# Editing a nanobody against the FAD assembly factor SdhE

## The site

This site on SdhE, an FAD assembly factor from Maricaulaceae, posed a problem of mixed chemistry. Nonpolar helical side chains lay among acidic residues and accessible backbone groups, so a binder had to cover greasy surface without stranding polar atoms. All structures and outcomes here came from computational prediction, and real binding may differ.

Target sequence: MSDNPFSDPNTPIDPQDRLKRLTFRAWRRGFKEADLIMGRFADTKLYSLSAEEVDEFERLLDAPDTEVYGWICGTIETPPNYEGPVLDALKAFDFEALADQGDGPSS

Starting nanobody: QVQLVESGGALVQPGGSLRLSCAASGFSVSKGNLRWYRQAPGKEREWVAGMASSGRYTSYEDSVKGRFTISRDDARNTVYLQMNSLKPEDTAVYYCNVVRGGRYWGQGTQVTVSS

Co-folded model of the target and the binder:
């Protein structure tokens, strides 16, 4: 039975495997709105990000979901150490309204 | 009170240009996430363009990329949508939208592109 390298936390993760893991994490947030925003961002933008932007996305996934959602929606002021181009992209583009969100834009 | 008032909508010929304005009061445009939406007759409202509160990031719906530009003037507290190379399918009511502790909408301005 061969070892699965994804199950060994001490094995260095190659860059593409890292992005797959981040996409998996992005879809498994604490609530639907965060899933849609972070997951759709990962599906559409993650593979075009610079290494520094991928690091920013990972830091956002590590932060509490309700805080990140509050920063994106403007209900909570963004702490300076979380400002960056990935958070800006999440703020500018209406990822909740993307065509595959299940359906029916609000009017 | 947050208020948004759009203006600049008009009847134009295909290939023409318009600049829409959204005058904001009750908050600074530099403090909100700024978006433009449009709604064509018989269709759902759709996102068109957005600008993050930092002012350094913009994004656009694919069908308007290269033709439309979102911008803002912090001194006039106004958001703009410059629309070039207009097509009949751009015909819609255009809405300014702000995300800052809630979602706020203007009343809309009509753009009609017709030969």
């Amino acid at each position: 039975m061969s070892d699965n390298p994804f199950s060994d936390p001490n094995t260095p993760i190659d860059p593409q495997d890292r992005l797959k893991r981040l996409t998996f994490r992005a879809w498994r947030r604490g609530f639907k709105e965060a899933d849609l925003i972070m997951g759709r961002f990962a599906d559409t933008k993650l593979y075009s990000l610079s290494a520094e932007e991928v690091d920013e996305f990972e830091r956002l996934l590590d932060a509490p979901d309700t805080e990140v959602y509050g920063w994106i929606c403007g209900t909570i002021e963004t702490p300076p150490n979380y400002e960056g181009p990935v958070l800006d992209a999440l703020k500018a583009f209406d990822f909740e309204a993307l065509a595959d969100q299940g359906d029916g834009p609000s009017s | 009170q947050v208020q948004l008032v759009e203006s600049g909508g008009a009847l134009v010929q295909p290939g023409g240009s318009l600049r829409l304005s959204c005058a904001a009061s009750g908050f600074s445009v530099s403090k909100g996430n700024l978006r433009w939406y449009r709604q064509a007759p018989g269709k759902e409202r759709e996102w068109v363009a957005g600008m993050a509160s930092s002012g350094r990031y913009t994004s656009y719906e694919d069908s308007v990329k290269g033709r439309f530009t979102i911008s803002r003037d912090d001194a006039r507290n106004t958001v703009y949508l410059q629309m070039n190379s207009l097509k009949p399918e751009d015909t819609a009511v255009y809405y300014c939208n702000v995300v800052r502790g809630g979602r706020y909408w203007g009343q809309g301005t009509q753009v009609t592109v017709s030969s």

Residues were numbered sequentially along each chain, not by an antibody scheme. Every edit was made in the binder, and each candidate was built on and compared with the running best, initially the starting nanobody.

## p.Asn33Met+p.Arg56Tyr+p.Tyr57Met

In the binder's CDR1, Asn33 hydrogen-bonded to the backbone of target Ile72 and packed against target Lys91. In CDR2, Arg56 grazed target Asp88, while Tyr57 covered target Asp88, Ala89 and Ala92. The candidate was predicted to bind more weakly and could not be placed reliably. Losing the amide's hydrogen bond or the aromatic cover may have mattered, but the edits were not separated.

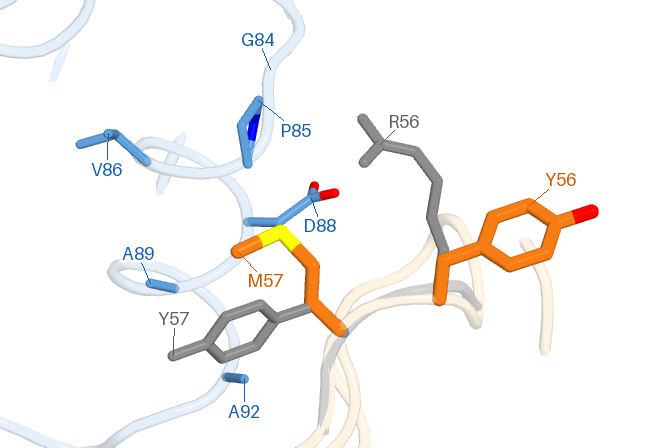
Binder edits p.Arg56Tyr+p.Tyr57Met are overlaid on the earlier pose near target Asp88, Ala89 and Ala92, with old side chains gray, new ones orange and target residues blue. In every panel, a dashed line is a polar contact in that particular model; the description keeps to bonds found in a majority of the models.

## p.Arg103His

Binder Arg103, in CDR3, formed a salt bridge with target Glu96. With histidine there, predicted binding was about the same, and the edit was not kept. His103 made no lasting contact, suggesting that the salt bridge had contributed little.

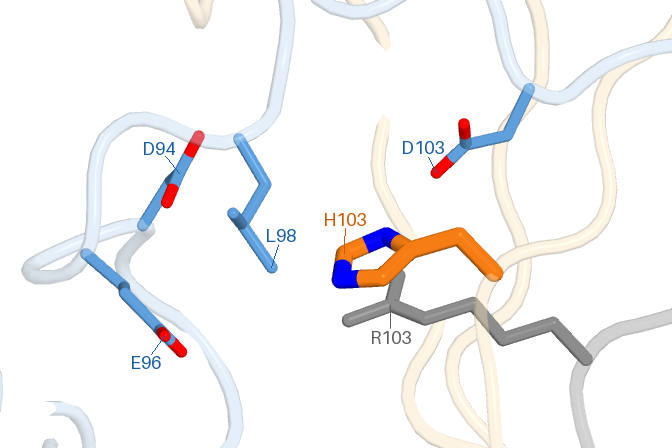
The p.Arg103His edit is shown near target Asp94, Glu96 and Leu98.

## p.Val99Trp+p.Arg100Thr+p.Arg103His

In the binder's CDR3, Val99 rested on target Cys73, Arg100 brushed target Cys73 and Gly74, and Arg103 paired with target Glu96. This candidate was predicted to bind much more tightly and became the running best.

Binder Trp99 spread across target Tyr69, Ile72 and Cys73, while Thr100 remained peripheral. Binder His103 now hydrogen-bonded to target Glu96 and packed against target Leu98. Elsewhere, binder Arg35 stopped packing on target Asp94 but bonded to the target Phe93 backbone, binder Tyr37 reached target Leu98, and binder Ser53 bonded to target Lys91. The broad indole plausibly covered nonpolar surface that valine could not reach, although the gain belonged to the edits together.

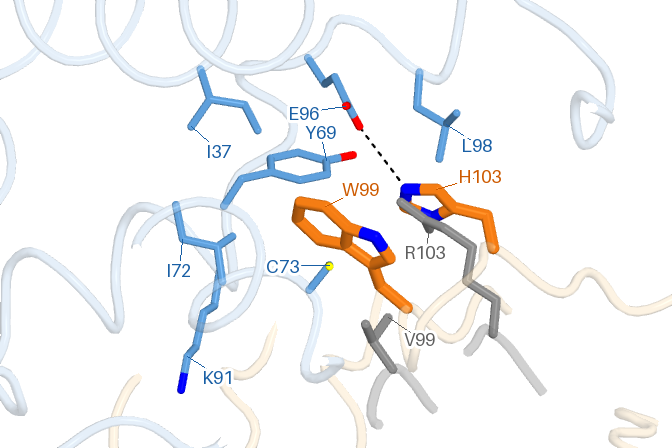
Edits p.Val99Trp+p.Arg103His appear with target Tyr69, Ile72, Cys73, Glu96 and Leu98.

## p.Tyr57Met+p.Trp99Phe

Binder Tyr57 lay over target Asp88, Ala89 and Ala92, and binder Trp99 over target Tyr69, Ile72 and Cys73. Much weaker binding was predicted for the pair of edits, with no dependable pose. Reduced aromatic surface at either position could have been responsible.

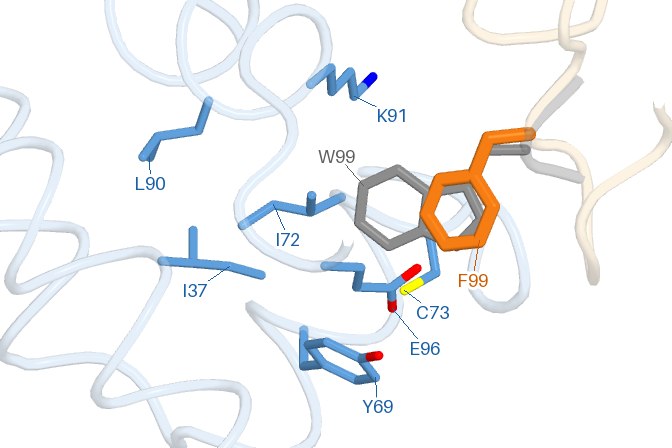
The p.Trp99Phe edit is drawn beside target Tyr69, Ile72 and Cys73.

## p.Gly50Tyr

Binder Gly50, in CDR2, made only glancing contact with target Ala92. Tyrosine here was predicted to weaken binding greatly, and the complex became uncertain. There was probably no room for a ring where the proteins approached so closely.

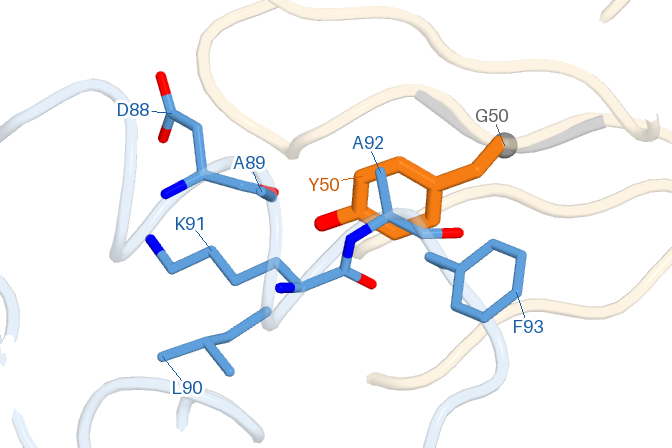
The p.Gly50Tyr edit is overlaid on the earlier pose near target Lys91, Ala92 and Phe93.

## p.Asn33His

Binder Asn33 bonded to the target Ile72 backbone and leaned on target Lys91. The histidine candidate was predicted to bind far more weakly, and its position on the target was unresolved. Imidazole can donate a hydrogen bond, but its bulk may have prevented the amide's geometry.

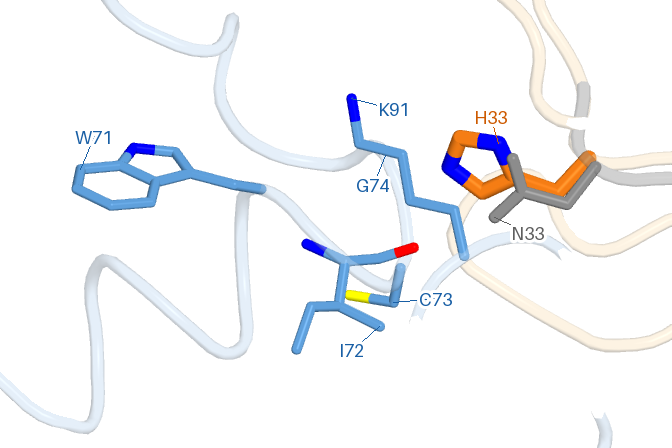
The p.Asn33His edit is shown with target Ile72, Cys73 and Lys91.

## p.Asn33Thr

Threonine replaced the same binder asparagine, between target Ile72 and Lys91. Predicted binding fell sharply, and no trustworthy pose emerged. The shorter, branched side chain may not have reached the target backbone. Together with histidine, it suggested that polarity alone was insufficient here.

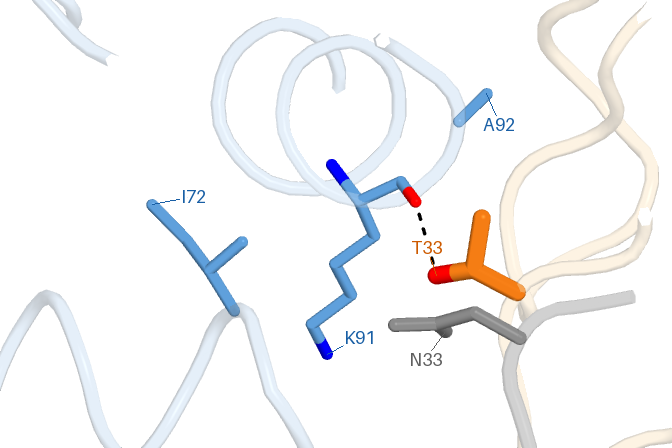
The p.Asn33Thr edit appears near target Ile72, Lys91 and Ala92.

## p.Gly101Asp

Binder Gly101, in CDR3, shared a backbone-to-backbone hydrogen bond with target Cys73. With aspartate, the nanobody was expected to bind much more weakly and lacked a well-defined placement. Glycine permits close approach and unusual backbone angles, either of which this bond may have required.

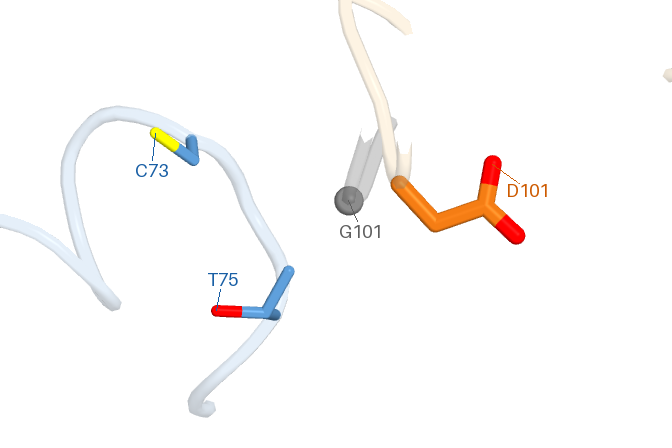
The p.Gly101Asp edit is drawn beside target Cys73 and Thr75.

## p.Trp99Asn

Binder Trp99 covered target Tyr69, Ile72 and Cys73. Asparagine brought a large predicted loss of binding and left the pose in doubt. This single edit showed that the running best depended on position 99, probably because a small polar amide could not replace the indole's nonpolar packing.

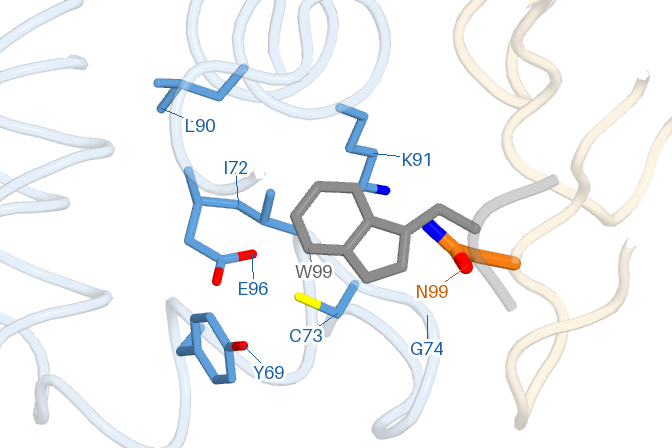
The p.Trp99Asn edit is shown among target Tyr69, Ile72, Cys73 and Leu90.

## p.Ala52Ser+p.Gly102Arg+p.His103Arg

Binder Ala52, in CDR2, sat against target Asp88 and Lys91. In CDR3, Gly102 had no steady partner, and His103 engaged target Glu96 and Leu98. The combination was predicted to bind far more weakly and yielded no reliable complex. Adjacent arginines may have disturbed the loop, or the serine hydroxyl may have suited its snug site poorly.

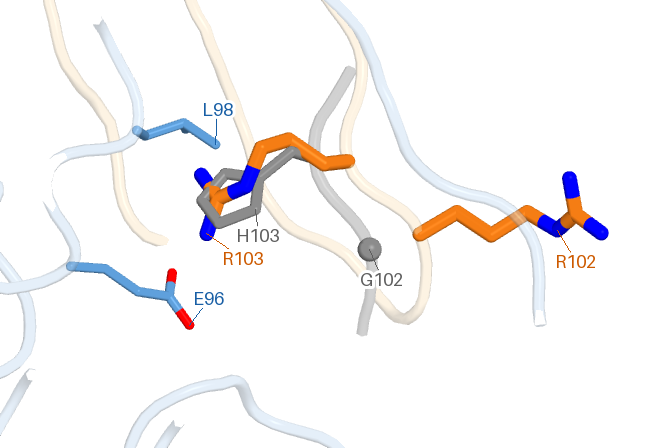
Edits p.Gly102Arg+p.His103Arg are overlaid on the earlier pose near target Glu96 and Leu98.

## p.Gly101Tyr+p.His103Arg

Binder Gly101 bonded through its backbone to target Cys73, while binder His103 contacted target Glu96 and Leu98. Binding was again predicted to be much weaker, with the arrangement uncertain. As with aspartate, a side chain at position 101 may have obstructed the backbone contact, though the arginine could also have contributed.

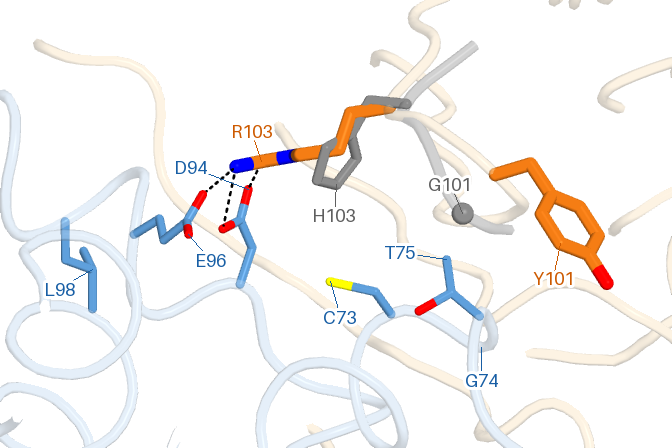
Edits p.Gly101Tyr+p.His103Arg appear with target Cys73, Thr75, Glu96 and Leu98.

## p.Ala52Ile+p.Tyr57Asn

Binder Ala52 touched target Asp88 and Lys91, and binder Tyr57 covered Asp88, Ala89 and Ala92 on the same target helix. The prediction was far weaker binding, without a settled pose. Isoleucine may have crowded the helix, and asparagine may have left its alanines uncovered.

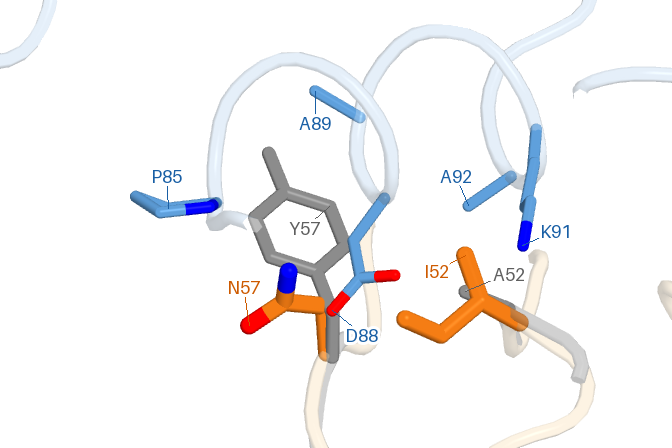
Edits p.Ala52Ile+p.Tyr57Asn are overlaid on the earlier pose beside target Asp88, Ala89, Lys91 and Ala92.

## p.Val29Ile

Binder Val29, in CDR1, had no persistent contact with the target. The isoleucine candidate was predicted to bind more tightly and was carried forward as the running best. Ile29 also stayed clear of the target, so its contacts did not explain the gain. Better packing beneath the loop was one possibility.

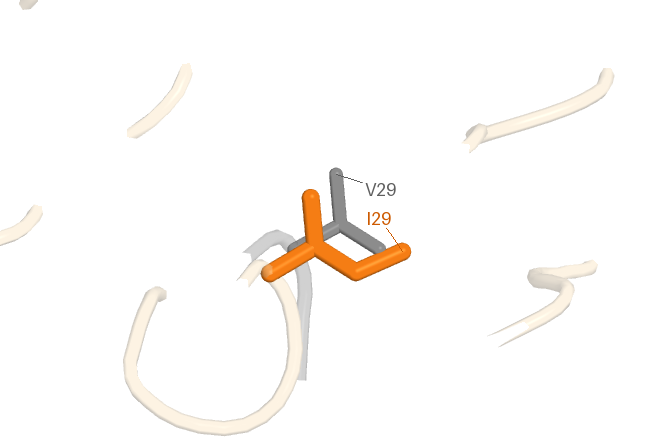
The p.Val29Ile edit is shown with no target residue close enough to draw.

## p.Trp99Val+p.His103Arg

In the running best, binder Trp99 now reached target Ile37 and Glu96 as well as Tyr69, Ile72 and Cys73, and binder His103 packed against target Leu98. Restoring the starting residues was predicted to make binding much weaker.

The pose shifted, with binder Val99 touching only target Cys73 and binder Arg103 forming a salt bridge to target Asp94. Binder Arg35 regained packing on target Asp94 but lost its bonds to the target Ala92 and Phe93 backbone and its salt bridge to target Glu96. Binder Thr100 was still present and evidently could not sustain the earlier gain. The rings at positions 99 and 103 may have seated the nanobody so that Arg35 met more partners.

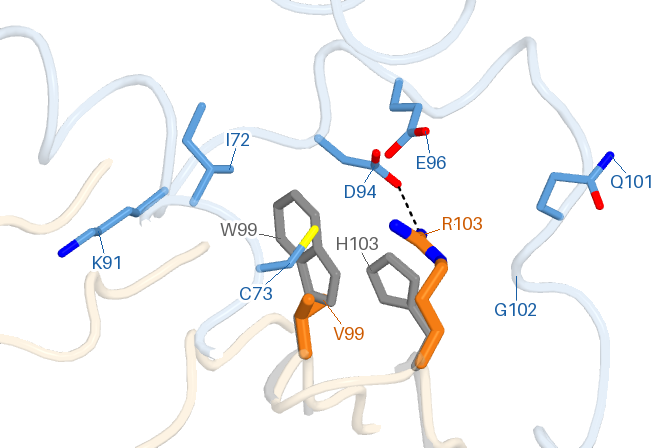
Edits p.Trp99Val+p.His103Arg are drawn with target Ile72, Cys73, Asp94 and Glu96.

## p.Arg35Tyr+p.Ser53Tyr+p.His103Trp

Binder Arg35, in CDR1, bonded to the backbone of target Lys91, Ala92 and Phe93 and formed salt bridges with target Asp94 and Glu96. Binder Ser53, in CDR2, bonded to target Lys91, and binder His103 lay on target Leu98. These aromatic replacements were predicted to bind far more weakly, and no credible placement was found. Tyrosine could not reproduce arginine's charge or its array of donors, a likely cause, although added bulk elsewhere may also have interfered.

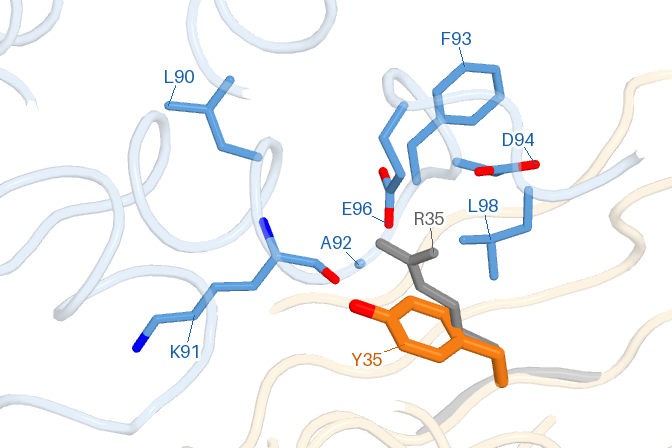
The p.Arg35Tyr edit is overlaid on the earlier pose near target Lys91, Ala92, Phe93, Asp94 and Glu96.

## p.Gly50Pro

Binder Gly50 lightly touched target Ala92. A steep drop in binding was predicted for proline, and the pose was indeterminate. Proline may have distorted the binder's strand or, like tyrosine, taken up space that was not available.

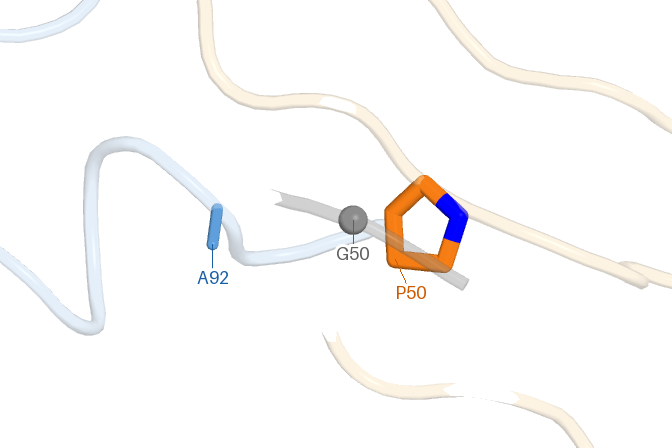
The p.Gly50Pro edit is shown beside target Ala92.

## p.Arg56Ile+p.Ser59Gln

In the binder's CDR2, Arg56 skimmed target Glu83 and Asp88, and Ser59 skimmed target Ala92 and Phe93. The candidate was predicted to bind more tightly and became the running best. Binder Gln59 packed against target Phe93, Ile56 made no steady contact, and binder Ser54 lost its hydrogen bond to target Asp88. Glutamine's longer reach may have outweighed that loss, but neither edit was tested alone.

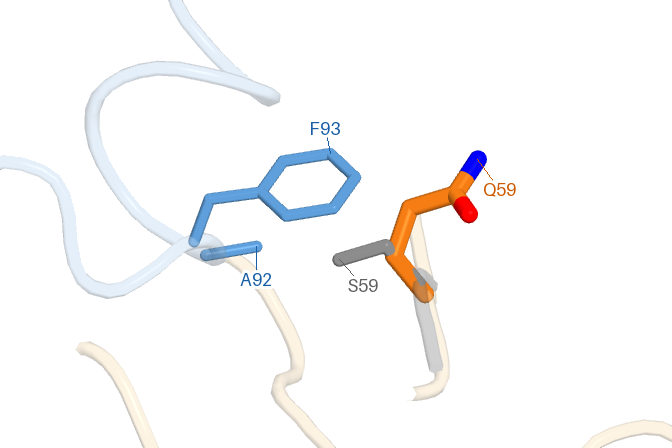
The p.Ser59Gln edit appears with target Ala92 and Phe93.

## The overall best design

The best design carried p.Val29Ile+p.Arg56Ile+p.Ser59Gln+p.Val99Trp+p.Arg100Thr+p.Arg103His. It was predicted to bind much more tightly than the starting nanobody, with a confidently modelled interface.

Final sequence: QVQLVESGGALVQPGGSLRLSCAASGFSISKGNLRWYRQAPGKEREWVAGMASSGIYTQYEDSVKGRFTISRDDARNTVYLQMNSLKPEDTAVYYCNVWTGGHYWGQGTQVTVSS

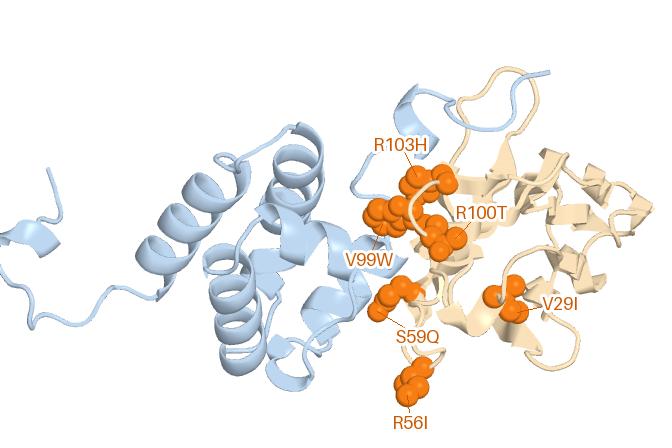
The whole final complex shows the target in pale blue and the binder in pale orange, with side chains that differ from the start as orange spheres.

## What the predictions favored

The predictions favored a broad aromatic side chain, tryptophan, at binder position 99 against target Ile37, Tyr69, Ile72 and Cys73. Beside it, single edits supported keeping binder Asn33 and Gly101, which bonded to the backbone of the same target helix, and binder Gly50 near target Ala92. Binder Ile29 helped without touching the target.

Other preferences rested on contacts and combined edits. Binder Arg35 supplied charge and hydrogen-bond donors to the target's Lys91 to Glu96 stretch, while small Ala52 and aromatic Tyr57 fitted the helix around target Asp88 and Ala92. Binder Gln59 reached target Phe93, and binder His103 met target Glu96 and Leu98 once the neighboring CDR3 edits were present. The unedited binder framework added packing through Tyr37, Trp47, Tyr95 and Trp105.

The predictions argued against replacing the glycines at binder positions 50 and 101, changing Asn33, or shrinking Trp99. They also gave no support for adding arginine to CDR3 merely because the target was acidic nearby: close packing and well-placed hydrogen bonds appeared to matter more.